Biochemist: The target is a phage tail protein from Weissella.

Target sequence: MTSPLVELLRSLKKTLESETSIPVFFTWQDEQTFEPFIVLGEGNTDDSLSPKAGKAVTNLALQAHLFYPGESRIKVEDERNRVTGVLYKASNRIVNVASEVMKDDSVGREVYHVVITLSALI

Starting nanobody, numbered sequentially along the chain: QVQLQESGGGLVQAGGSLRLSCAGSGRTSSIFNMAWFRQAPGKEREFVSSIRFIDGVTVYRDSVKGRFTIARDNAANAVYLQMNSLKPEDTAVYYCAARLLGSSEQYWGQGTQVTVSS

Modelled complex:
Amino acid sequence: MTSPLVELLRSLKKTLESETSIPVFFTWQDEQTFEPFIVLGEGNTDDSLSPKAGKAVTNLALQAHLFYPGESRIKVEDERNRVTGVLYKASNRIVNVASEVMKDDSVGREVYHVVITLSALI
Amino acid sequence: QVQLQESGGGLVQAGGSLRLSCAGSGRTSSIFNMAWFRQAPGKEREFVSSIRFIDGVTVYRDSVKGRFTIARDNAANAVYLQMNSLKPEDTAVYYCAARLLGSSEQYWGQGTQVTVSS
Repeated sequence: MTSPLVELLRSLKKTLESETSIPVFFTWQDEQTFEPFIVLGEGNTDDSLSPKAGKAVTNLALQAHLFYPGESRIKVEDERNRVTGVLYKASNRIVNVASEVMKDDSVGREVYHVVITLSALI
Repeated sequence: QVQLQESGGGLVQAGGSLRLSCAGSGRTSSIFNMAWFRQAPGKEREFVSSIRFIDGVTVYRDSVKGRFTIARDNAANAVYLQMNSLKPEDTAVYYCAARLLGSSEQYWGQGTQVTVSS
């Protein structure tokens, strides 16, 4: 039996890859994986607001990380919008999607790193 | 279901030039991006350059920027790496890599040796 978090992660990977054609991994990648790609990060769960007599409601916080070539800020903004749009619509349980673009050159090449934070009720 | 074959490696003196080629076969119509990596003896394989097929966006490792040029063959699912002003530290086995649309897999060629003598 797989956890609800694992089921959501697998569903997000499938939806992202089919809609964006960007490869999605569940683990951090090293410099041999070239851009673009997405890493689905870990989620945190909080069911403090769940009704005691009803179904549990878990507040999930999850991160997705888009790594994109560093040569065009306009193109990464287009991909950020596309990826966040796909994530927002991937499940009716997703209530918020926020993102921030950073530039990273730690791997010997310029890379944009988009950190995407999802909030969901599962 | 993509096979990659590198060619064009060899021995060249410092300051010289070489042009590497990477040709794909199999399901090449699905190739989305291609890249060059290299591995010197006793070192980890490192990124050299990449090109995204849909829009031509290129990326270069800082140490090769201005000396190396990646370009796509205008009629094929193939790429070239033009290497100018070669240095002994460019000596390595050069690998071609490809990424297909809708897949997280990276396909690798078998590599071609480049040796730059001083």

Structural biologist: Every structure and binding outcome here is a prediction from a modelled interface, not a measurement.

Biochemist: What does changing the binder's arginine 52 to leucine, in CDR2, do?

Structural biologist: Computed binding goes up sharply. The starting nanobody has no reliable placement on the target, whereas this mutant docks with Leu52 against the target's Pro36. A compact hydrocarbon probably suits the proline ring better than a long, charged side chain. This becomes the current lead.

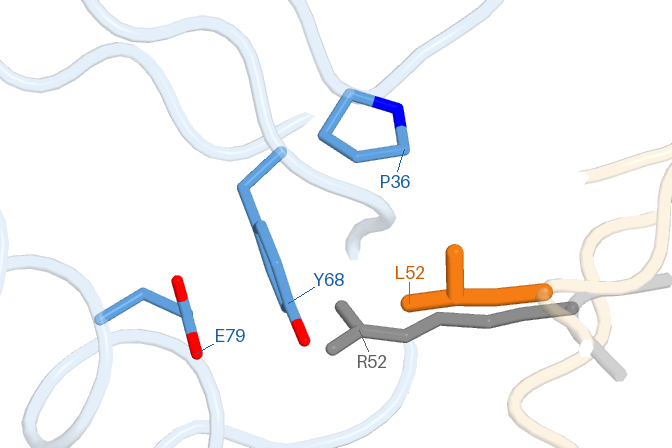
Arginine 52 to leucine, with the old side chain gray, the new one orange, and target Pro36, Tyr68 and Glu79 blue. Throughout, dashed lines are the polar contacts of just the one model drawn; a bond that most other predictions lack is treated as absent in the text.

Biochemist: How about adding valine 57 to threonine in CDR2 and serine 104 to proline in CDR3?

Structural biologist: The modelled interaction gets stronger, and both are carried forward. Thr57 keeps valine's contact with target Pro69, and its hydroxyl allows a hydrogen bond to target Lys75. Pro104 rests on target Phe25, as serine does. The binder's Leu101 and Gly102 also pick up target Ser21, though its Arg99 loses a hydrogen bond. This mutant alone cannot say which substitution helps.

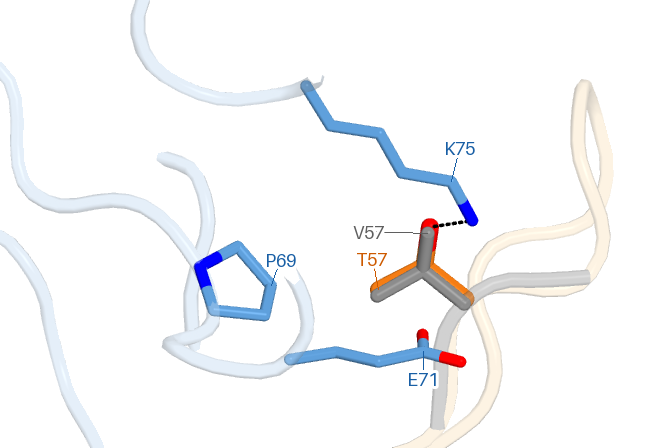
Valine 57 to threonine, beside target Pro69, Glu71 and Lys75.

Biochemist: And leucine 101 to phenylalanine, in CDR3?

Structural biologist: It scores about level with the current lead, so leucine stays. Either side chain lies against target Ser21, a small polar residue that probably offers an aromatic ring little extra.

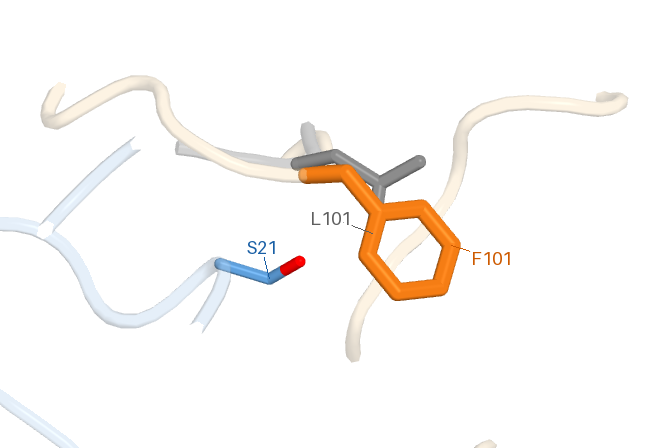
Leucine 101 to phenylalanine, beside target Ser21.

Biochemist: What happens with serine 50 to asparagine, in CDR2?

Structural biologist: Computed binding goes down. Asn50 still touches target Phe34 and adds a hydrogen bond to the backbone of target Glu35, so the contacts do not explain the loss. Serine stays.

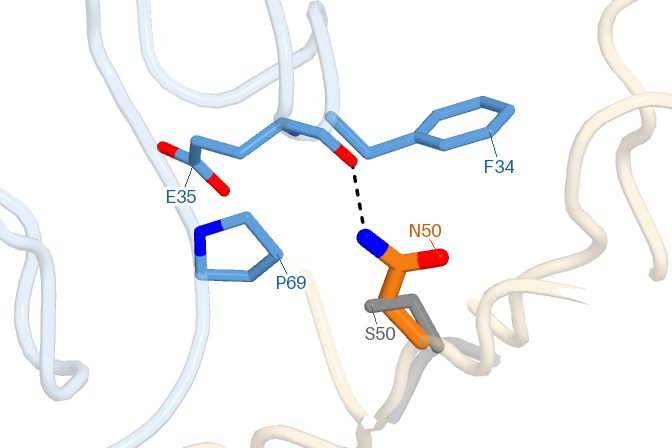
Serine 50 to asparagine, with target Phe34, Glu35 and Pro69.

Biochemist: Take leucine 52 to arginine together with threonine 58 to valine, both in CDR2.

Structural biologist: That mutant scores far below the current lead. Arg52 forms a salt bridge with target Glu79 and a hydrogen bond to Tyr68, but sits near the target's positive Arg82, and the binder's Phe32 and Asn33 lose contacts. Residue 58 only grazes target Glu71 either way, so arginine is the likelier cause, perhaps through repulsion and displacement of CDR1.

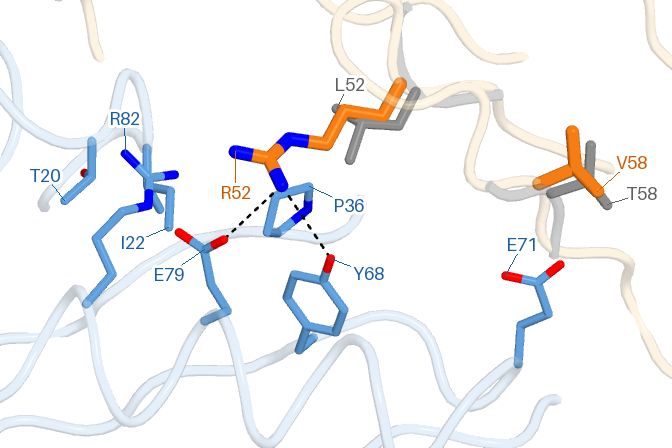
Leucine 52 to arginine and threonine 58 to valine, with target Pro36, Tyr68, Glu71, Glu79 and Arg82.

Biochemist: What about valine 59 to aspartate in CDR2 with alanine 97 to tyrosine in CDR3?

Structural biologist: The modelled interaction gets much weaker, with no dependable docking. In the current lead, Val59 meets target Pro69 and Ala97 meets target Phe34. Charge against the proline or bulk against the aromatic ring could each be responsible.

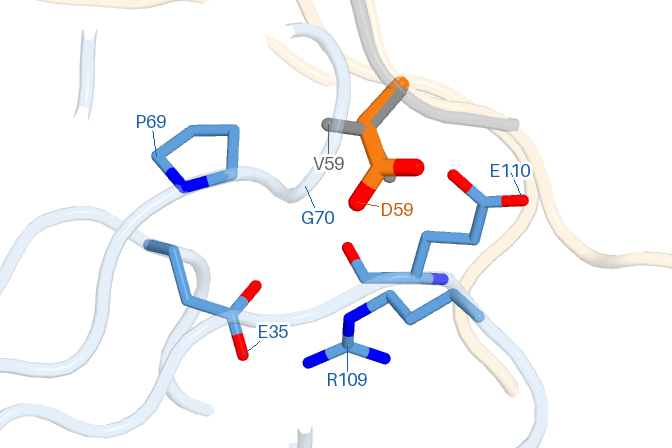
Valine 59 to aspartate, overlaid on the earlier design's pose, near target Glu35, Pro69, Arg109 and Glu110.

Biochemist: And alanine 35 to arginine, in CDR1?

Structural biologist: Computed binding drops steeply, and the nanobody has no convincing position. Ala35's methyl group sits against target Phe34, where a long, charged side chain probably cannot fit.

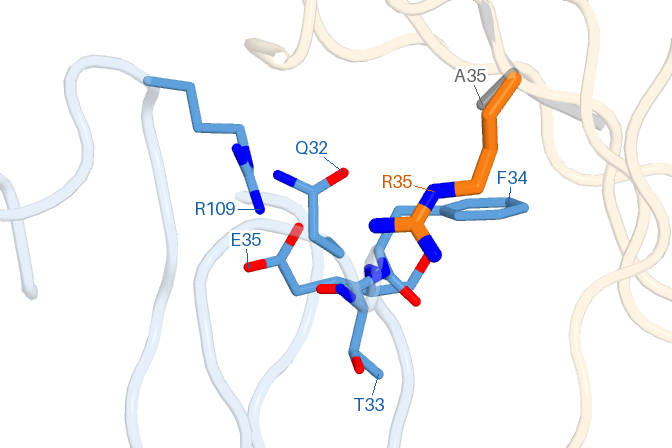
Alanine 35 to arginine, overlaid on the earlier design's pose, near target Gln32, Phe34 and Arg109.

Biochemist: How does asparagine 33 to threonine, also in CDR1, fare?

Structural biologist: It scores below the current lead. Thr33 keeps the contact with target Phe34 but lacks asparagine's hydrogen bond to the target's Glu35 backbone, perhaps because it is too short. The neighbouring binder residue, Phe32, also loses target Pro23.

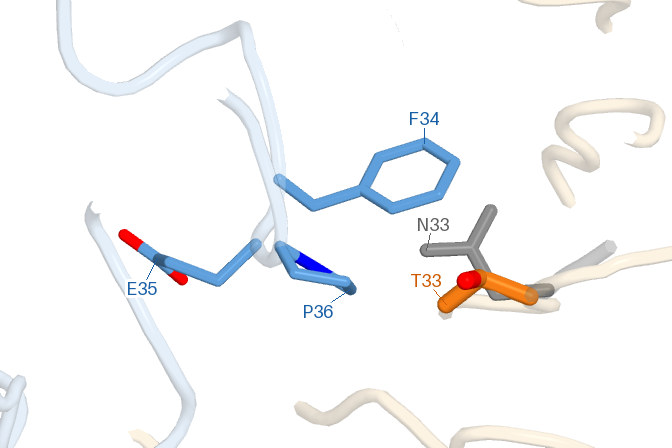
Asparagine 33 to threonine, with target Phe34, Glu35 and Pro36.

Biochemist: What does alanine 97 to tyrosine do by itself?

Structural biologist: The modelled interaction becomes far weaker, and no trustworthy complex emerges. The space beside target Phe34 seems too tight for tyrosine. This substitution could account for the earlier pair's result, leaving the effect of aspartate 59 unknown.

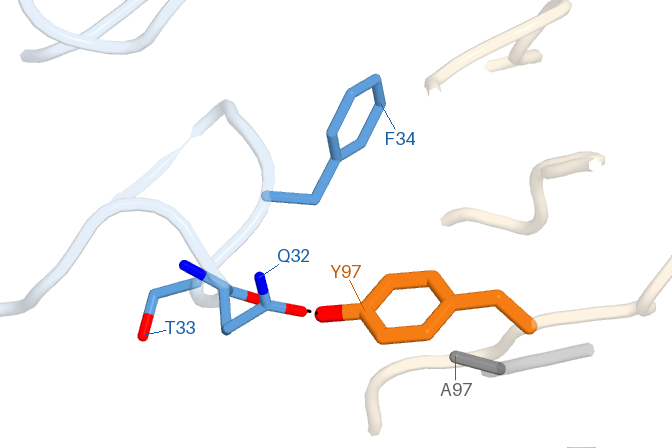
Alanine 97 to tyrosine, with target Gln32, Thr33 and Phe34.

Biochemist: And leucine 101 to lysine?

Structural biologist: Computed binding goes up, making this the current lead. Lys101 lies against target Ser21 just as leucine does, while the binder's Ala97 and Gln106 lose interactions with target Phe34. The contacts do not explain the gain, though lysine may suit a polar spot better than leucine or phenylalanine.

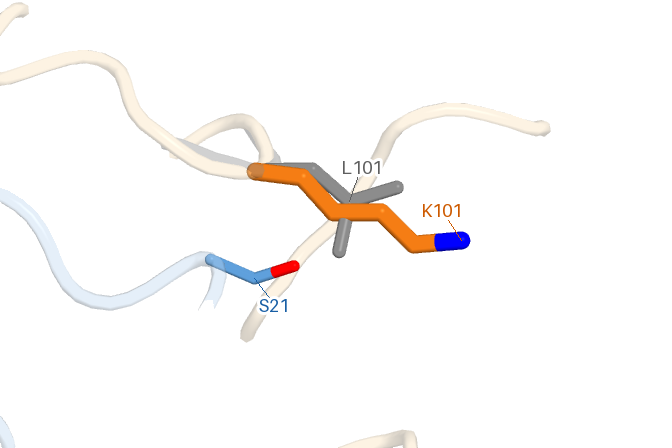
Leucine 101 to lysine, beside target Ser21.

Biochemist: In CDR1, what about phenylalanine 32 to serine?

Structural biologist: This mutant falls far below the current lead. The Phe32 ring spans the target's Ser21, Ile22, Pro23 and Pro36, a largely nonpolar patch. Serine makes no consistent contact, presumably being too small and polar to cover it.

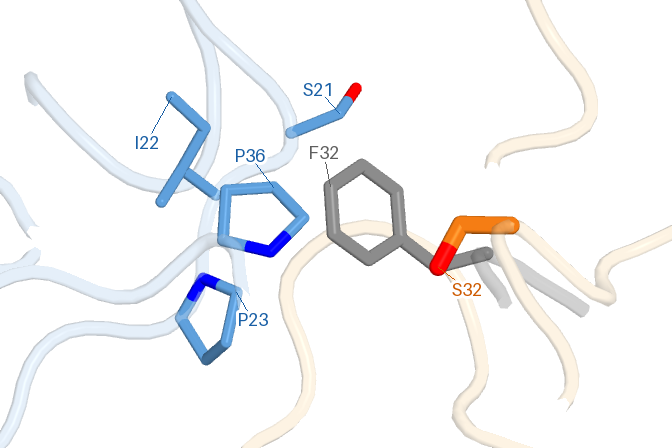
Phenylalanine 32 to serine, with target Ser21, Ile22, Pro23 and Pro36.

Biochemist: What comes of reverting proline 104 to serine?

Structural biologist: Computed binding is essentially unchanged, and proline stays. Both residues touch target Phe25. That suggests the earlier paired gain comes mainly from the binder's Thr57.

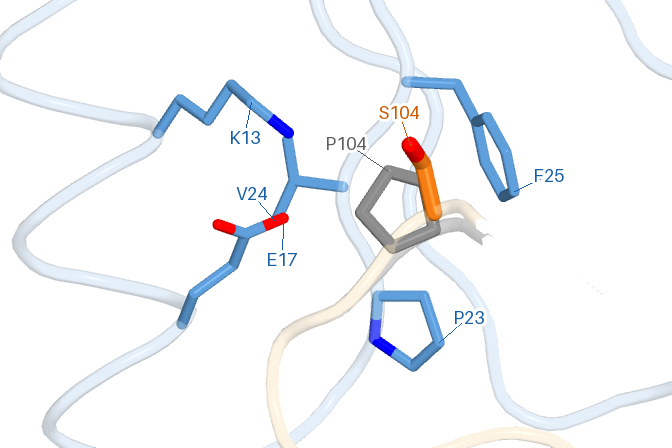
Proline 104 to serine, with target Pro23, Val24 and Phe25.

Biochemist: And asparagine 33 to glycine with alanine 35 to proline?

Structural biologist: The modelled interaction weakens greatly. Gly33 hardly reaches target Phe34 and loses the hydrogen bond to target Glu35. Pro35 still meets Phe34, but the binder's Phe32 and Phe37 lose packing. Either substitution could alter the backbone, and their effects cannot be separated.

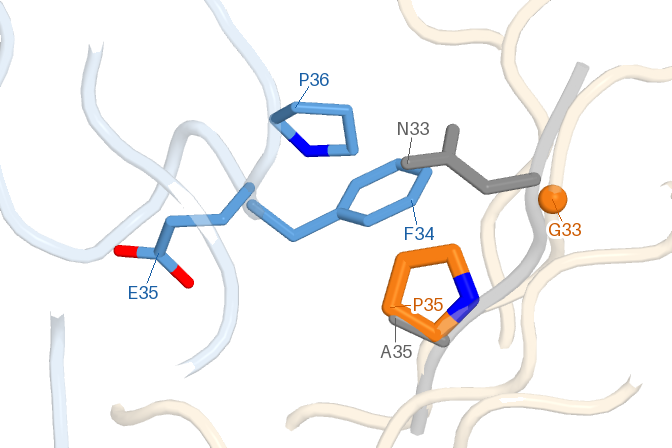
Asparagine 33 to glycine and alanine 35 to proline, with target Phe34, Glu35 and Pro36.

Biochemist: How about phenylalanine 32 to tyrosine with alanine 35 to serine?

Structural biologist: Computed binding goes down a long way, leaving no credible docked arrangement. Each substitution adds a hydroxyl at a mostly nonpolar contact, around target Pro23 and Pro36 for residue 32 and target Phe34 for residue 35. Burying those groups may be costly.

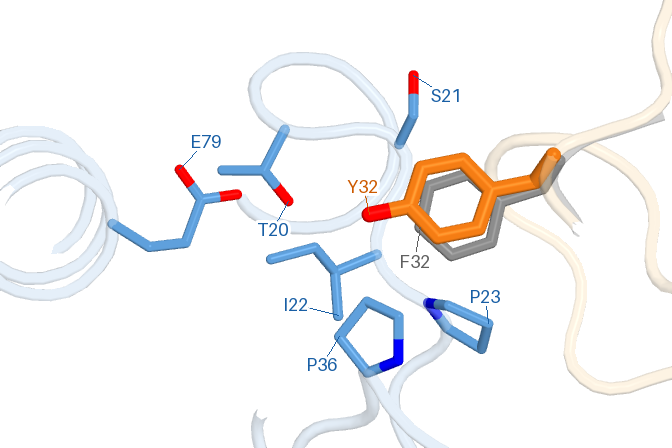
Phenylalanine 32 to tyrosine, with target Thr20, Ile22, Pro23, Pro36 and Glu79.

Biochemist: And phenylalanine 32 to tyrosine alone?

Structural biologist: It scores below the current lead, though less severely than the pair, which suggests that serine 35 adds to the damage there. Tyr32 touches the same target residues as phenylalanine, so the contacts give no reason; the patch may simply disfavor a hydroxyl.

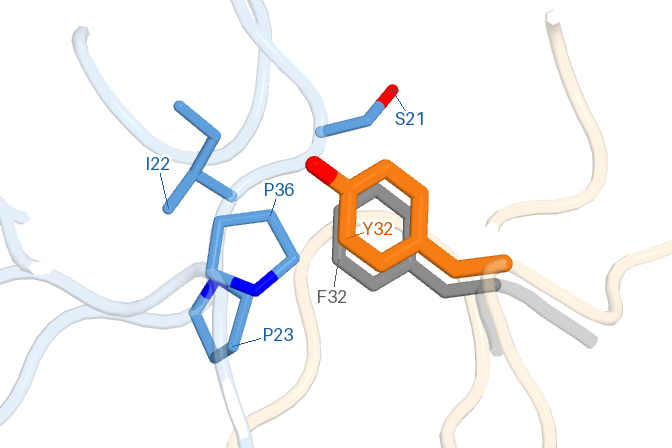
Phenylalanine 32 to tyrosine, with target Ser21, Ile22, Pro23 and Pro36.

Biochemist: What about alanine 35 to threonine plus arginine 99 to glutamine, in CDR3?

Structural biologist: The modelled interaction is much weaker, and the binder's placement becomes uncertain. Branched threonine may crowd target Phe34, while glutamine may forfeit arginine's packing against target Pro23. Neither can be singled out.

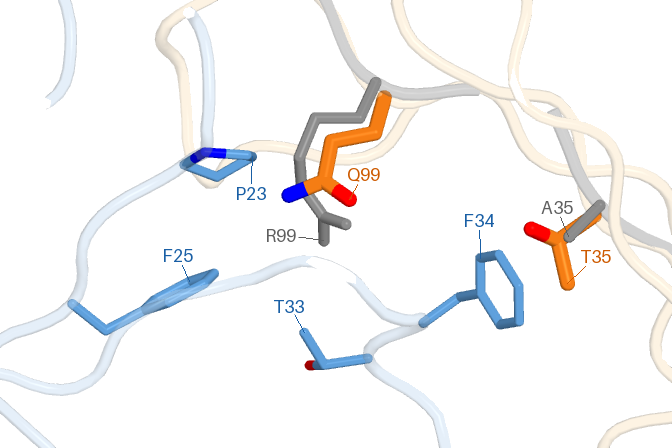
Arginine 99 to glutamine and alanine 35 to threonine, with target Pro23, Phe25, Thr33 and Phe34.

Biochemist: And phenylalanine 32 to leucine with asparagine 33 to serine?

Structural biologist: Computed binding falls heavily. Leu32 keeps the target's Pro23 and Pro36 but misses Ser21 and Ile22, while Ser33 only brushes the surface and lacks the bond to target Glu35. Both side chains appear too short, and new CDR2 contacts do not compensate.

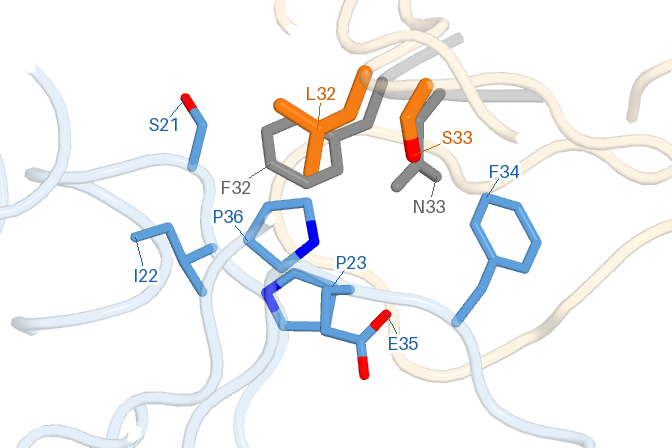
Phenylalanine 32 to leucine and asparagine 33 to serine, with target Ser21, Ile22, Pro23, Phe34, Glu35 and Pro36.

Biochemist: What does proline 104 to alanine do?

Structural biologist: It scores on a par with the current lead, which is retained. Alanine touches target Phe25 as proline and serine do, so this contact seems to accept various small residues.

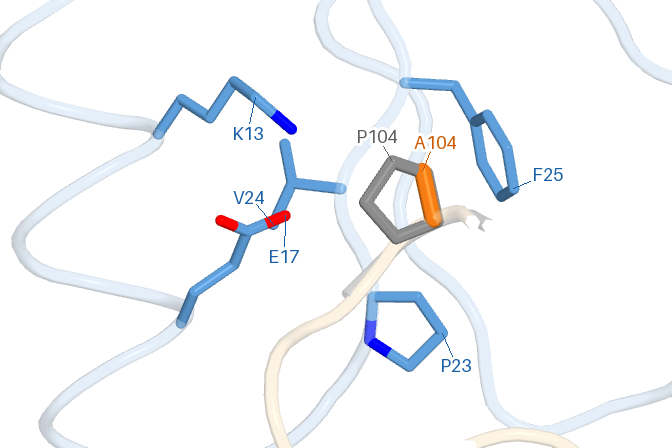
Proline 104 to alanine, with target Pro23, Val24 and Phe25.

Biochemist: And phenylalanine 32 to tyrosine with leucine 52 to phenylalanine?

Structural biologist: The modelled interaction gets far weaker. Phe52 reaches target Pro69 as well as Pro36, but Tyr32 now keeps only Pro36. Tyrosine alone retains the whole patch and costs less, so the two rings may be competing for room.

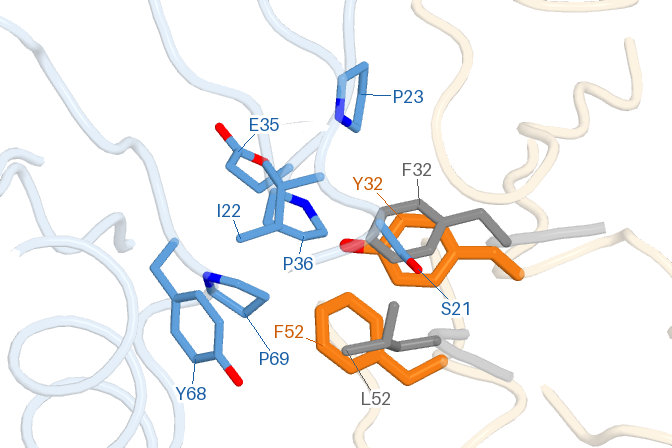
Phenylalanine 32 to tyrosine and leucine 52 to phenylalanine, with target Ser21, Ile22, Pro23, Pro36 and Pro69.

Biochemist: Which design is best overall?

Structural biologist: The one combining arginine 52 to leucine, valine 57 to threonine, leucine 101 to lysine and serine 104 to proline. Its computed binding is far above the starting nanobody's, and its interface is predicted with confidence.

Final sequence: QVQLQESGGGLVQAGGSLRLSCAGSGRTSSIFNMAWFRQAPGKEREFVSSILFIDGTTVYRDSVKGRFTIARDNAANAVYLQMNSLKPEDTAVYYCAARLKGSPEQYWGQGTQVTVSS

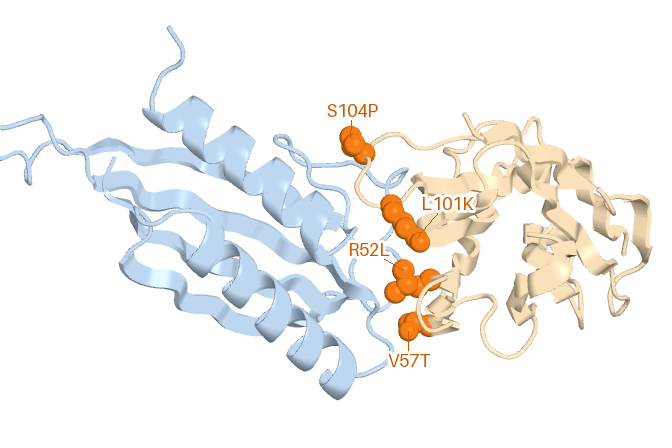
The whole final complex, with the target pale blue, the binder pale orange and side chains that differ from the start as orange spheres.

Biochemist: So what does this target want from a binder?

Structural biologist: The predictions favor a close fit around the target's Phe34 and Pro36. Around Phe34, that means small binder residues, Ala35, Ser50 and nearby Ala97, alongside the framework's Phe37 and Phe47, which are not varied here. Asn33 supplies an amide that reaches the target's Glu35 backbone. At Pro36, they favor the binder's Leu52 and Phe32, whose ring also covers target Ser21 to Pro23. The binder's Thr57 and Val59 meet target Pro69, with threonine also bonding to target Lys75. Lysine is preferred at binder position 101, while 104 accepts proline, serine or alanine.

On the binder, the predictions argue against bulk at 35 or 97, arginine at 52, asparagine at 50, shortening Asn33, and shrinking Phe32 or giving it a hydroxyl. They also give no reason to trade the central packing for an extra hydrogen bond or salt bridge.